# Minibinder design review: an ImpA family target

The target is a type VI secretion system ImpA family N-terminal domain-containing protein.

Target sequence: MHDEQILQVRTGGDPRSLPQFTALRDEMNKLTHPACPDIDWKQAEKLSLSLFEINGVELQTGAWYTLARSHLAQVSGLNEGLAILAAVLSYQWAQFWPQPVHARAEILSGLFQRV

Starting binder sequence: QENWELEVFGEADPFAKTFEELKALAEKNKNLKIVSQLKSEDYLIVVLYDKKEKEYWIAVFKRKSN

Here is the predicted structure of the unmutated complex.
């Protein structure tokens, strides 16, 4: 595959023991809350960036980051998020959490439905 | 006319080199379905399901720069 620019990212494993992931997941659970509470997209972005630094990029946080950036910066935020996801999927396929392809597909489809 | 060239196909042999070829394959092959997709300025990520293999595939395309 020919490509003039390839984004390189550090990939990560299972983030579920990290308090930053718990906080991010709790915020993102608002997406399915019947009361439709307001989501703090800036906090979601902040937690995602912290997780990228301390854990590396894994797919669920990458998807939530992309969603947050899409809300905060529209088309340019979406492009930044998809760049990270594309890099992970393209060059780190065997190494990032979660490993099962159906889990990856569910995470991505959930993101795509919400953008 | 967007030109979406395949970046990766989950380390499997690619079904198509471009997104237009992938769409044509999915139309022709009753077992291959595009489940969802999302496009940004430079990237297109596509989730597919192969009913025969009972397996998901994830394809990443990048818009050709120029």
């Amino acid at each position: 595959m020919h490509d003039e620019q390839i984004l390189q990212v550090r990939t990560g494993g299972d983030p579920r023991s990290l308090p930053q992931f718990t906080a991010l997941r709790d915020e993102m659970n608002k997406l399915t809350h019947p009361a439709c509470p307001d989501i703090d997209w800036k906090q979601a972005e902040k937690l995602s960036l912290s997780l990228f630094e301390i854990n590396g990029v894994e797919l669920q946080t990458g998807a939530w980051y992309t969603l947050a950036r899409s809300h905060l910066a529209q088309v340019s935020g979406l492009n930044e998020g998809l760049a990270i996801l594309a890099a992970v999927l393209s060059y780190q396929w065997a190494q990032f959490w979660p490993q099962p392809v159906h889990a990856r597909a569910e995470i991505l489809s959930g993101l795509f439905q919400r953008v | 006319q967007e030109n979406w060239e395949l970046e990766v196909f989950g380390e499997a042999d690619p079904f198509a080199k471009t997104f237009e070829e992938l769409k044509a394959l999915a139309e022709k092959n009753k077992n291959l379905k595009i489940v969802s997709q999302l496009k940004s300025e430079d990237y297109l990520i596509v989730v597919l399901y192969d009913k025969k293999e009972k397996e998901y595939w994830i394809a990443v395309f990048k818009r050709k720069s120029n």

All structures and effects on binding described here are computed predictions, not laboratory measurements.

## The first strand and the loops

Round 1 makes p.Val8Phe and p.Val46Ala in the starting binder, for a predicted gain. On the first strand, Val8 touches only target Ser90, whereas Phe8 also reaches target Leu89 and Trp93. Binder Glu11 picks up target Val101 as well. Position 46, on the third strand, has no stable contact before or after, so the ring's cover of nonpolar surface is the likelier cause, though it is not tested alone. Both mutations are carried forward.

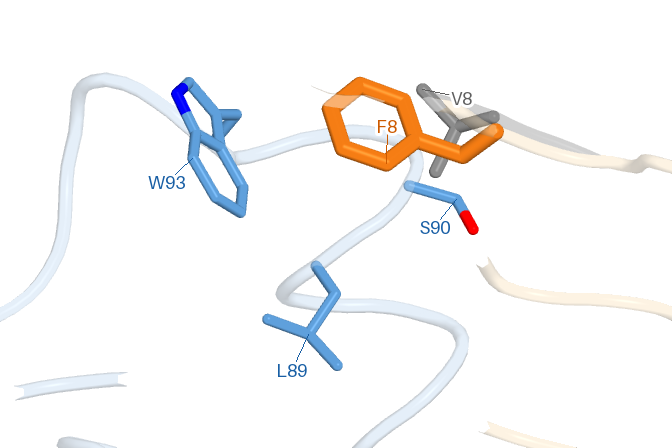
The p.Val8Phe site, with the old side chain in gray, the new one in orange, and target Leu89, Ser90 and Trp93 in blue. These views use one predicted model apiece and draw its polar contacts as dashes; the discussion ignores those that don't recur across predictions.

Round 2 adds p.Glu11Asn and p.Ser40Ile, and the variant is predicted to bind far more weakly. Both residues sit in loops, where Glu11 hydrogen-bonds to target Trp93, and Ser40 to target Asn79 beside Leu78 and Leu82. The variant cannot be placed reliably, so its contacts are unknown. The shorter asparagine may fall short of its partner, or the branched isoleucine may crowd its loop.

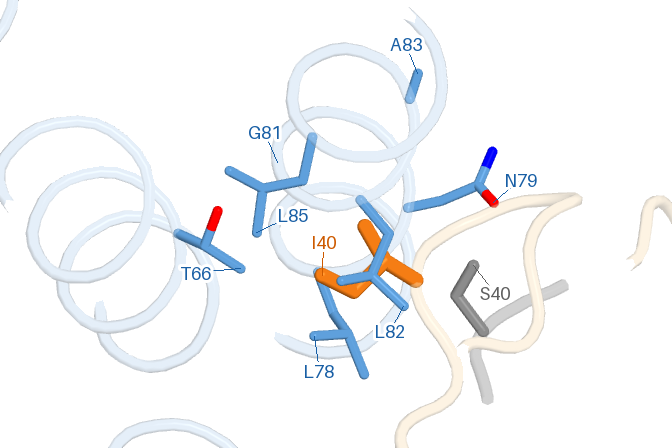
The p.Ser40Ile site, overlaid on the earlier design's pose near target Leu78, Asn79 and Leu82.

## The strands facing the target helices

In round 3, p.Tyr43Asn and p.Tyr56Asp yield a better predicted binder than the round 1 design. On the third strand, Tyr43 lies against target Leu82, Ala83 and Ala86. Asn43 keeps only Ala86, while binder Ile45 gains target Leu82 and Ala86. On the fourth strand, Asp56 retains the tyrosine's contacts with target His102 and Ala105 and adds a hydrogen bond to the histidine. That bond, the repacking or both may outweigh the hydrogen bonds to target Asn79 that binder Ser40 and Asp42 lose. This becomes the best design so far.

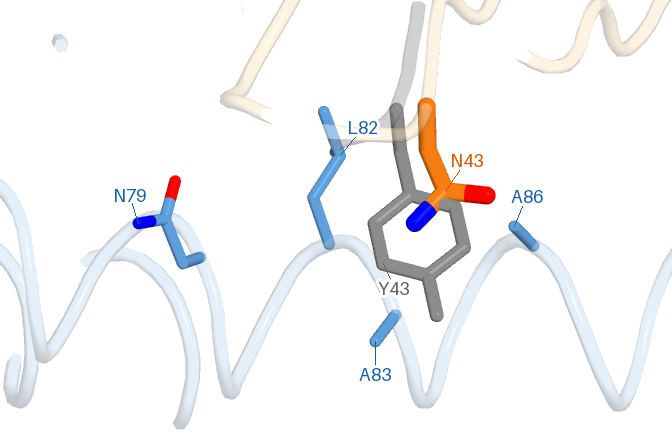
The p.Tyr43Asn site with target Asn79, Leu82, Ala83 and Ala86.

Round 4 tries p.Phe8Ile and p.Ile58Tyr, a pair computed to be unfavorable. Ile8 keeps target Ser90 but gives up Leu89 and Trp93, much like the original valine. On the fourth strand, Ile58 meets target Leu89, Trp93, Arg104 and Leu108. Tyrosine adds Val101 and a hydrogen bond to Arg104, but it too loses Trp93. Uncovering that tryptophan is a plausible cost, and neither mutation is kept.

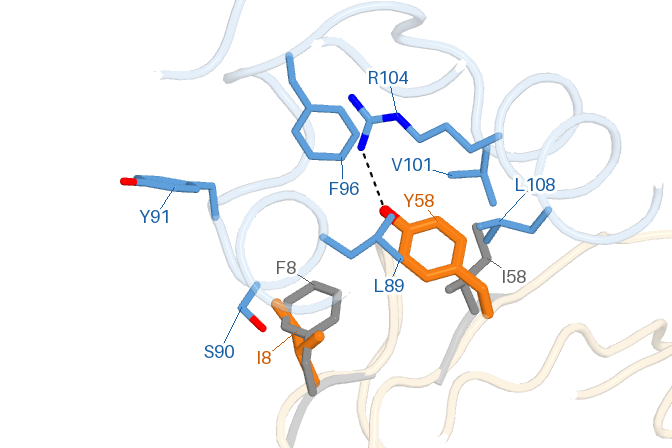
The p.Ile58Tyr and p.Phe8Ile sites with target Leu89, Ser90, Val101, Arg104 and Leu108.

Round 5 combines p.Ile45Met and p.Val47Tyr on the third strand, giving a predicted loss. Met45 reaches the same target residues as isoleucine: Leu82, Leu85, Ala86, Leu89 and Phe112. Tyr47 keeps target Ala105 but trades Leu108 for Ser109, and binder Glu7, Ser36 and Asp56 each lose some packing. Despite new contacts elsewhere, the ring may be too bulky for the valine's space, or flexible methionine may suit the strand less well than isoleucine.

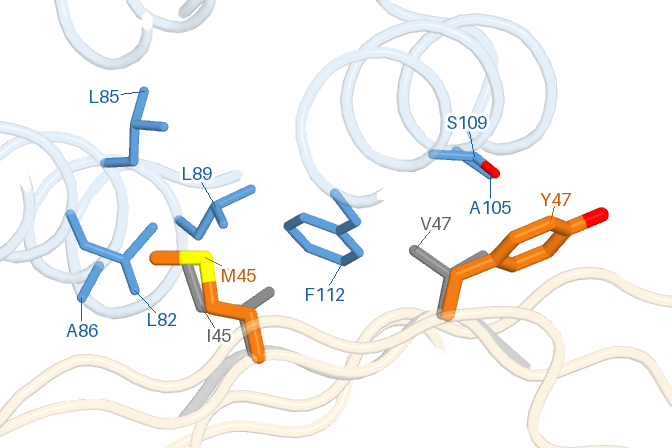
The p.Ile45Met and p.Val47Tyr sites with target Leu82, Leu89, Ala105, Ser109 and Phe112.

## The edges near target Asn79 and Trp93

With p.Lys39Tyr and p.Glu41Phe, round 6 leaves predicted binding about the same. Position 39, on the second strand, only grazes target Leu78 and Leu82 with either side chain. In the adjoining loop, Phe41 replaces the glutamate's side-chain hydrogen bond to target Asn79 with packing. The backbone hydrogen bond survives, which may explain the tolerance. Neither mutation is adopted.

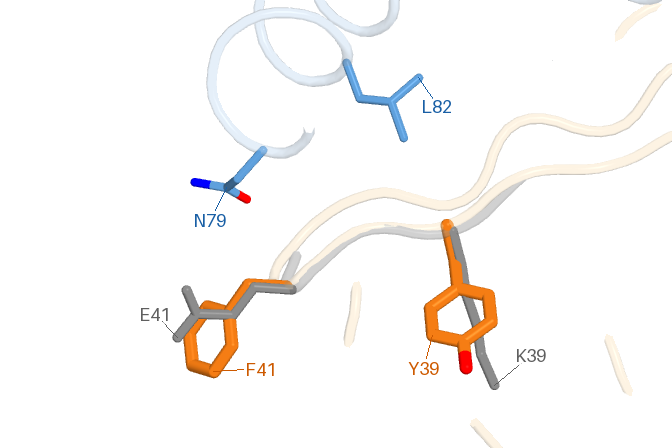
The p.Glu41Phe and p.Lys39Tyr sites with target Asn79 and Leu82.

Round 7 introduces p.Phe8Gln and p.Glu11Thr, which together are expected to hurt. Gln8 hydrogen-bonds to the backbone of target Ser90 but loses the ring's contacts with Leu89 and Trp93. Thr11 makes no lasting contact, where glutamate both touches and hydrogen-bonds to target Trp93. As in round 4, a new polar bond appears to be poor compensation for leaving the tryptophan.

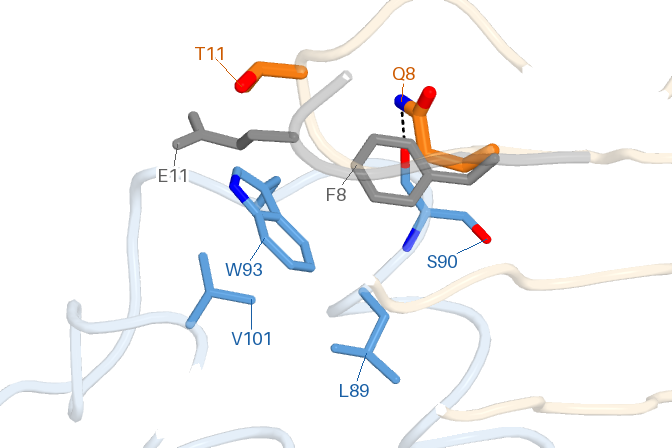
The p.Phe8Gln and p.Glu11Thr sites with target Leu89, Ser90, Trp93 and Val101.

In round 8, p.Glu41Leu and p.Ser65Pro are computed to be roughly neutral. Leu41 rests against target Val75 and Asn79 and preserves the backbone bond to Asn79, again suggesting that the glutamate side chain is dispensable. Binder Ser40 and Asp42 regain their hydrogen bonds to that asparagine without evident benefit. Position 65, near the binder's C terminus, has no settled contact in either form. The round 3 design remains the best design so far.

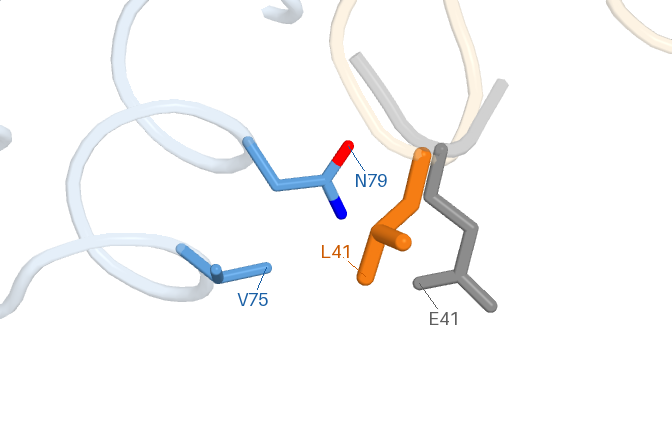
The p.Glu41Leu site with target Val75 and Asn79.

## Across the sheet, from target Tyr91 to Phe112

Round 9 pairs p.Asp13Glu with p.Gln37Ser and brings no clear predicted change. Loop position 13 has no consistent target partner with either acid, and second-strand position 37 only brushes target Phe112 before and after. Binder Leu38 loses target Leu78, as it does in rounds 6 and 8, so that contact seems expendable.

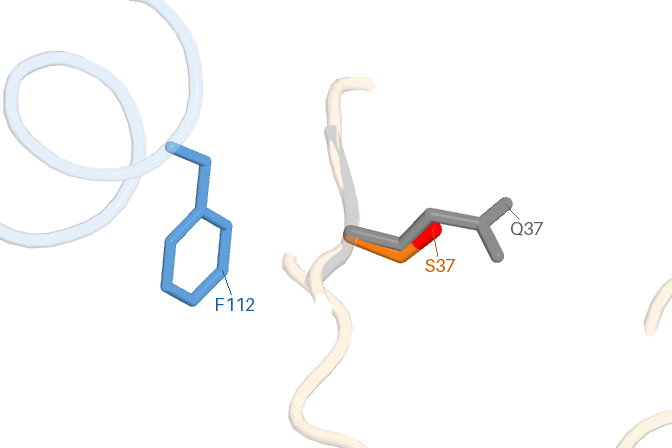
The p.Gln37Ser site with target Phe112.

The round 10 variant, carrying p.Gln37Ala and p.Ile58Val, is predicted to bind about as tightly as the best design so far. Ala37 stays at the fringe of target Phe112. Val58 loses target Arg104 but holds Leu89, Trp93 and Leu108, suggesting that a smaller branched side chain suffices if it still covers this hydrophobic patch.

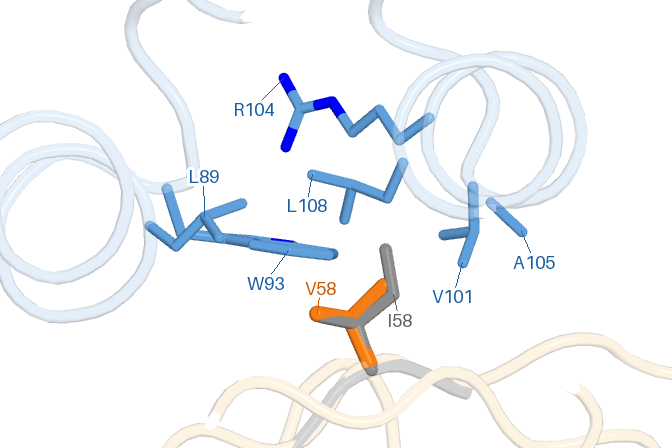
The p.Ile58Val site with target Leu89, Trp93, Arg104 and Leu108.

Round 11 tests p.Glu7Asn with p.Gln37Ser, and the pair is expected neither to help nor to hurt. On the first strand, Glu7 lies against target Tyr91 and hydrogen-bonds to it. Asn7 loses the packing but bonds to both target Ser90 and Tyr91, so a negative charge seems unnecessary here. Ser37 again only skims target Phe112. Nothing from rounds 9 to 11 is carried forward.

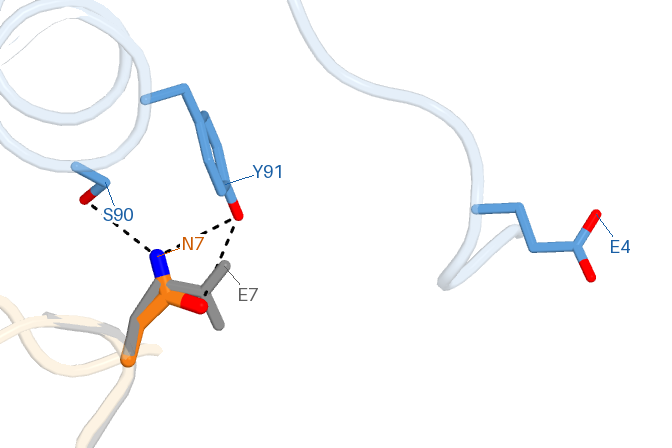
The p.Glu7Asn site with target Glu4, Ser90 and Tyr91.

In round 12, p.Leu38Asp and p.Ile45Val produce a large predicted loss. Leu38, on the second strand, normally sits among target Leu78, Leu82, Phe112 and Val115, next to the patch under binder Ile45. The variant adopts a different pose, with Val45 against target Ala83 and Ala87 and Asp38 scarcely in contact. The cost of burying a carboxylate among nonpolar residues probably drives the move, although shortening position 45 may contribute.

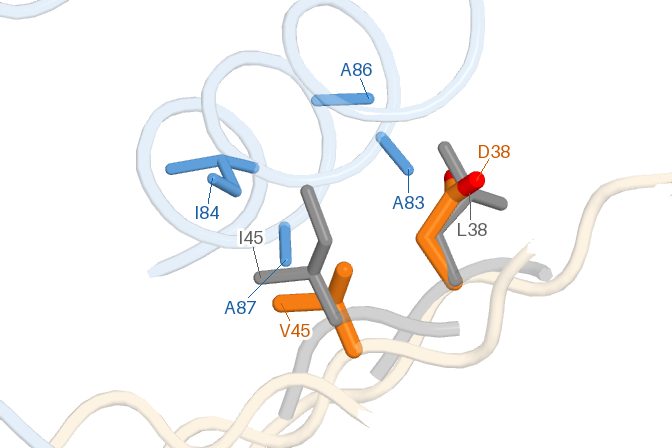
The p.Ile45Val and p.Leu38Asp sites, with the old binder overlaid on the new pose near target Ala83, Ile84, Ala86 and Ala87.

Round 13 makes p.Phe8Tyr and p.Gln37Met, with predicted binding essentially unchanged. Tyr8 loses target Leu89 but retains Ser90 and Trp93, which supports the tryptophan as the ring's more important partner. Met37 is as marginal to target Phe112 as glutamine is. The best design so far stands.

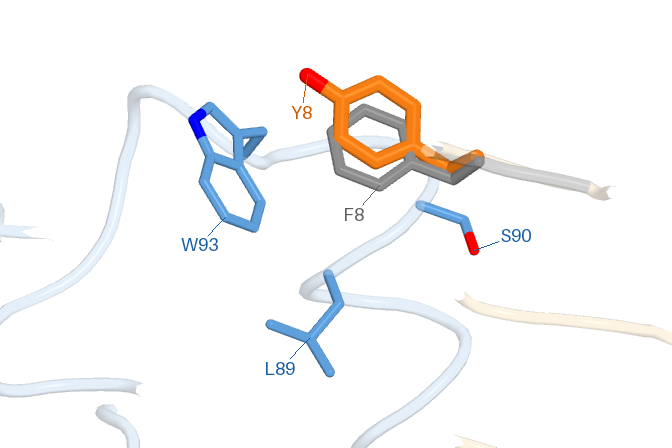
The p.Phe8Tyr site with target Leu89, Ser90 and Trp93.

Round 14 introduces p.Glu7Asp and p.Ile58Glu, making a far poorer predicted binder. No dependable pose emerges, so only the old contacts offer clues. Glu58 would bring a charge among target Leu89, Trp93 and Leu108, a burden that nearby Arg104 may not offset. This seems a likelier cause than shortening binder residue 7 beside target Tyr91, where asparagine is tolerated, but the effects are not separated.

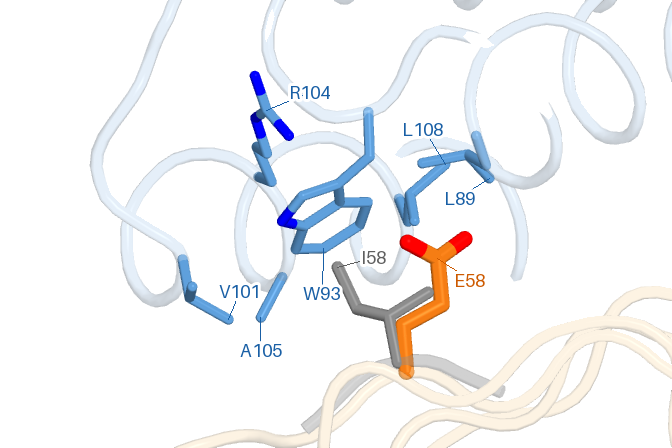
The p.Ile58Glu site, overlaid on the earlier design's pose near target Leu89, Trp93, Arg104 and Leu108.

With p.Phe8Trp and p.Ile45Met, the round 15 variant is predicted to bind more weakly. Trp8 keeps the phenylalanine's partners, but binder Glu7 and Glu11 lose their packing against target Tyr91 and Trp93, respectively. Target Leu89 also loses contact with binder positions 45 and 58. The larger ring may displace its neighbors, though methionine, also present in round 5, could equally be responsible.

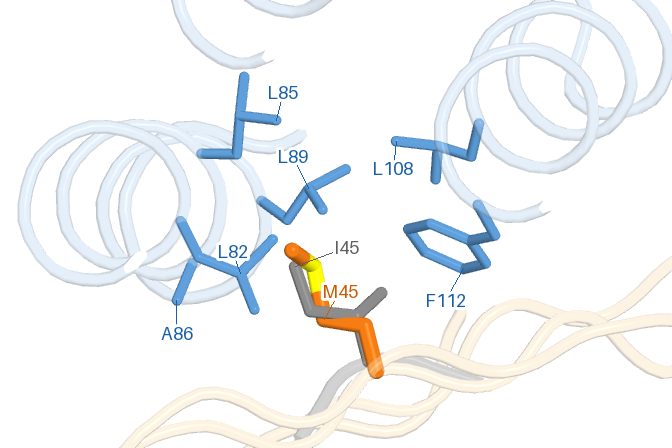
The p.Ile45Met site with target Leu82, Leu85, Ala86, Leu89, Leu108 and Phe112.

Round 16 combines p.Glu7Trp and p.Ser36Leu for no appreciable predicted gain or loss. Trp7 stays against target Tyr91, and second-strand Leu36 against target Ser109 and Phe112, but the hydrogen bonds to Tyr91 and Ser109 disappear. Binder Leu38 exchanges target Leu78 and Val115 for Leu108 and Leu111. Nonpolar packing may substitute for those bonds, or they may contribute little. Neither mutation is kept.

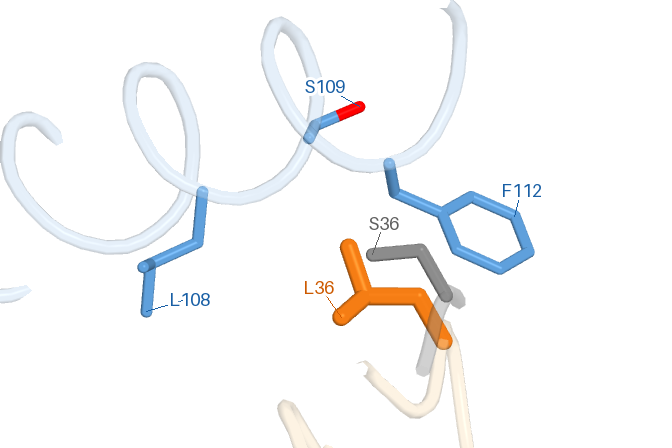
The p.Ser36Leu site with target Leu108, Ser109 and Phe112.

## The whole interface

The best design overall comes from round 3 and carries p.Val8Phe, p.Tyr43Asn, p.Val46Ala and p.Tyr56Asp. It is predicted to bind more tightly than the starting design, and its interface is modelled with confidence.

Final binder sequence: QENWELEFFGEADPFAKTFEELKALAEKNKNLKIVSQLKSEDNLIAVLYDKKEKEDWIAVFKRKSN

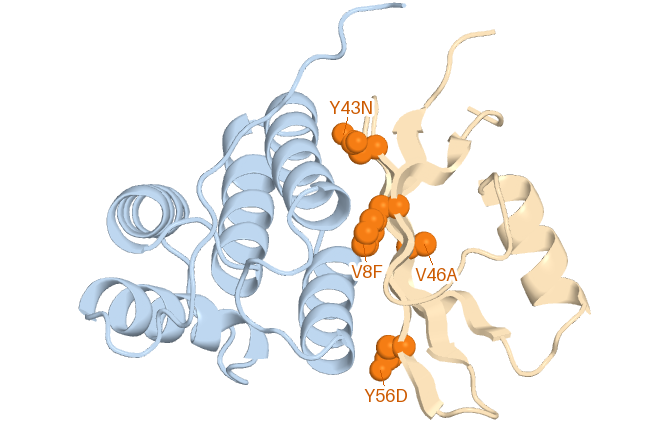
The final complex, with the target in pale blue, the binder in pale orange, and side chains that differ from the start as orange spheres.

The predictions favor a sheet that lays compact hydrophobic side chains across the target's helices. Binder Leu38 and Ile45 cover the area around target Leu82 and Phe112, Val47 meets Ala105 and Leu108, and isoleucine or valine at position 58 bridges Leu89, Trp93 and Leu108. Binder Val60 joins this core but is never varied. Target Trp93 appears best served by phenylalanine or tyrosine at binder position 8, with Glu11 supplying a hydrogen bond. The small polar pair of binder Asn43 and Asp56, the latter bonded to target His102, is favored over the original tyrosines.

Binder positions 37 and 41 accept varied side chains, with the backbone of 41 bonded to target Asn79 in each case, and position 7 tolerates asparagine or tryptophan. Because every mutation is tested with a partner, preferences at single positions remain inferences. The predictions most strongly disfavor variants with an acid at binder position 38 or 58, or with Asn11 and Ile40 together. They also weigh against those carrying Met45, Tyr47, Tyr58 or Trp8, and against trading contact with target Trp93 for a new hydrogen bond.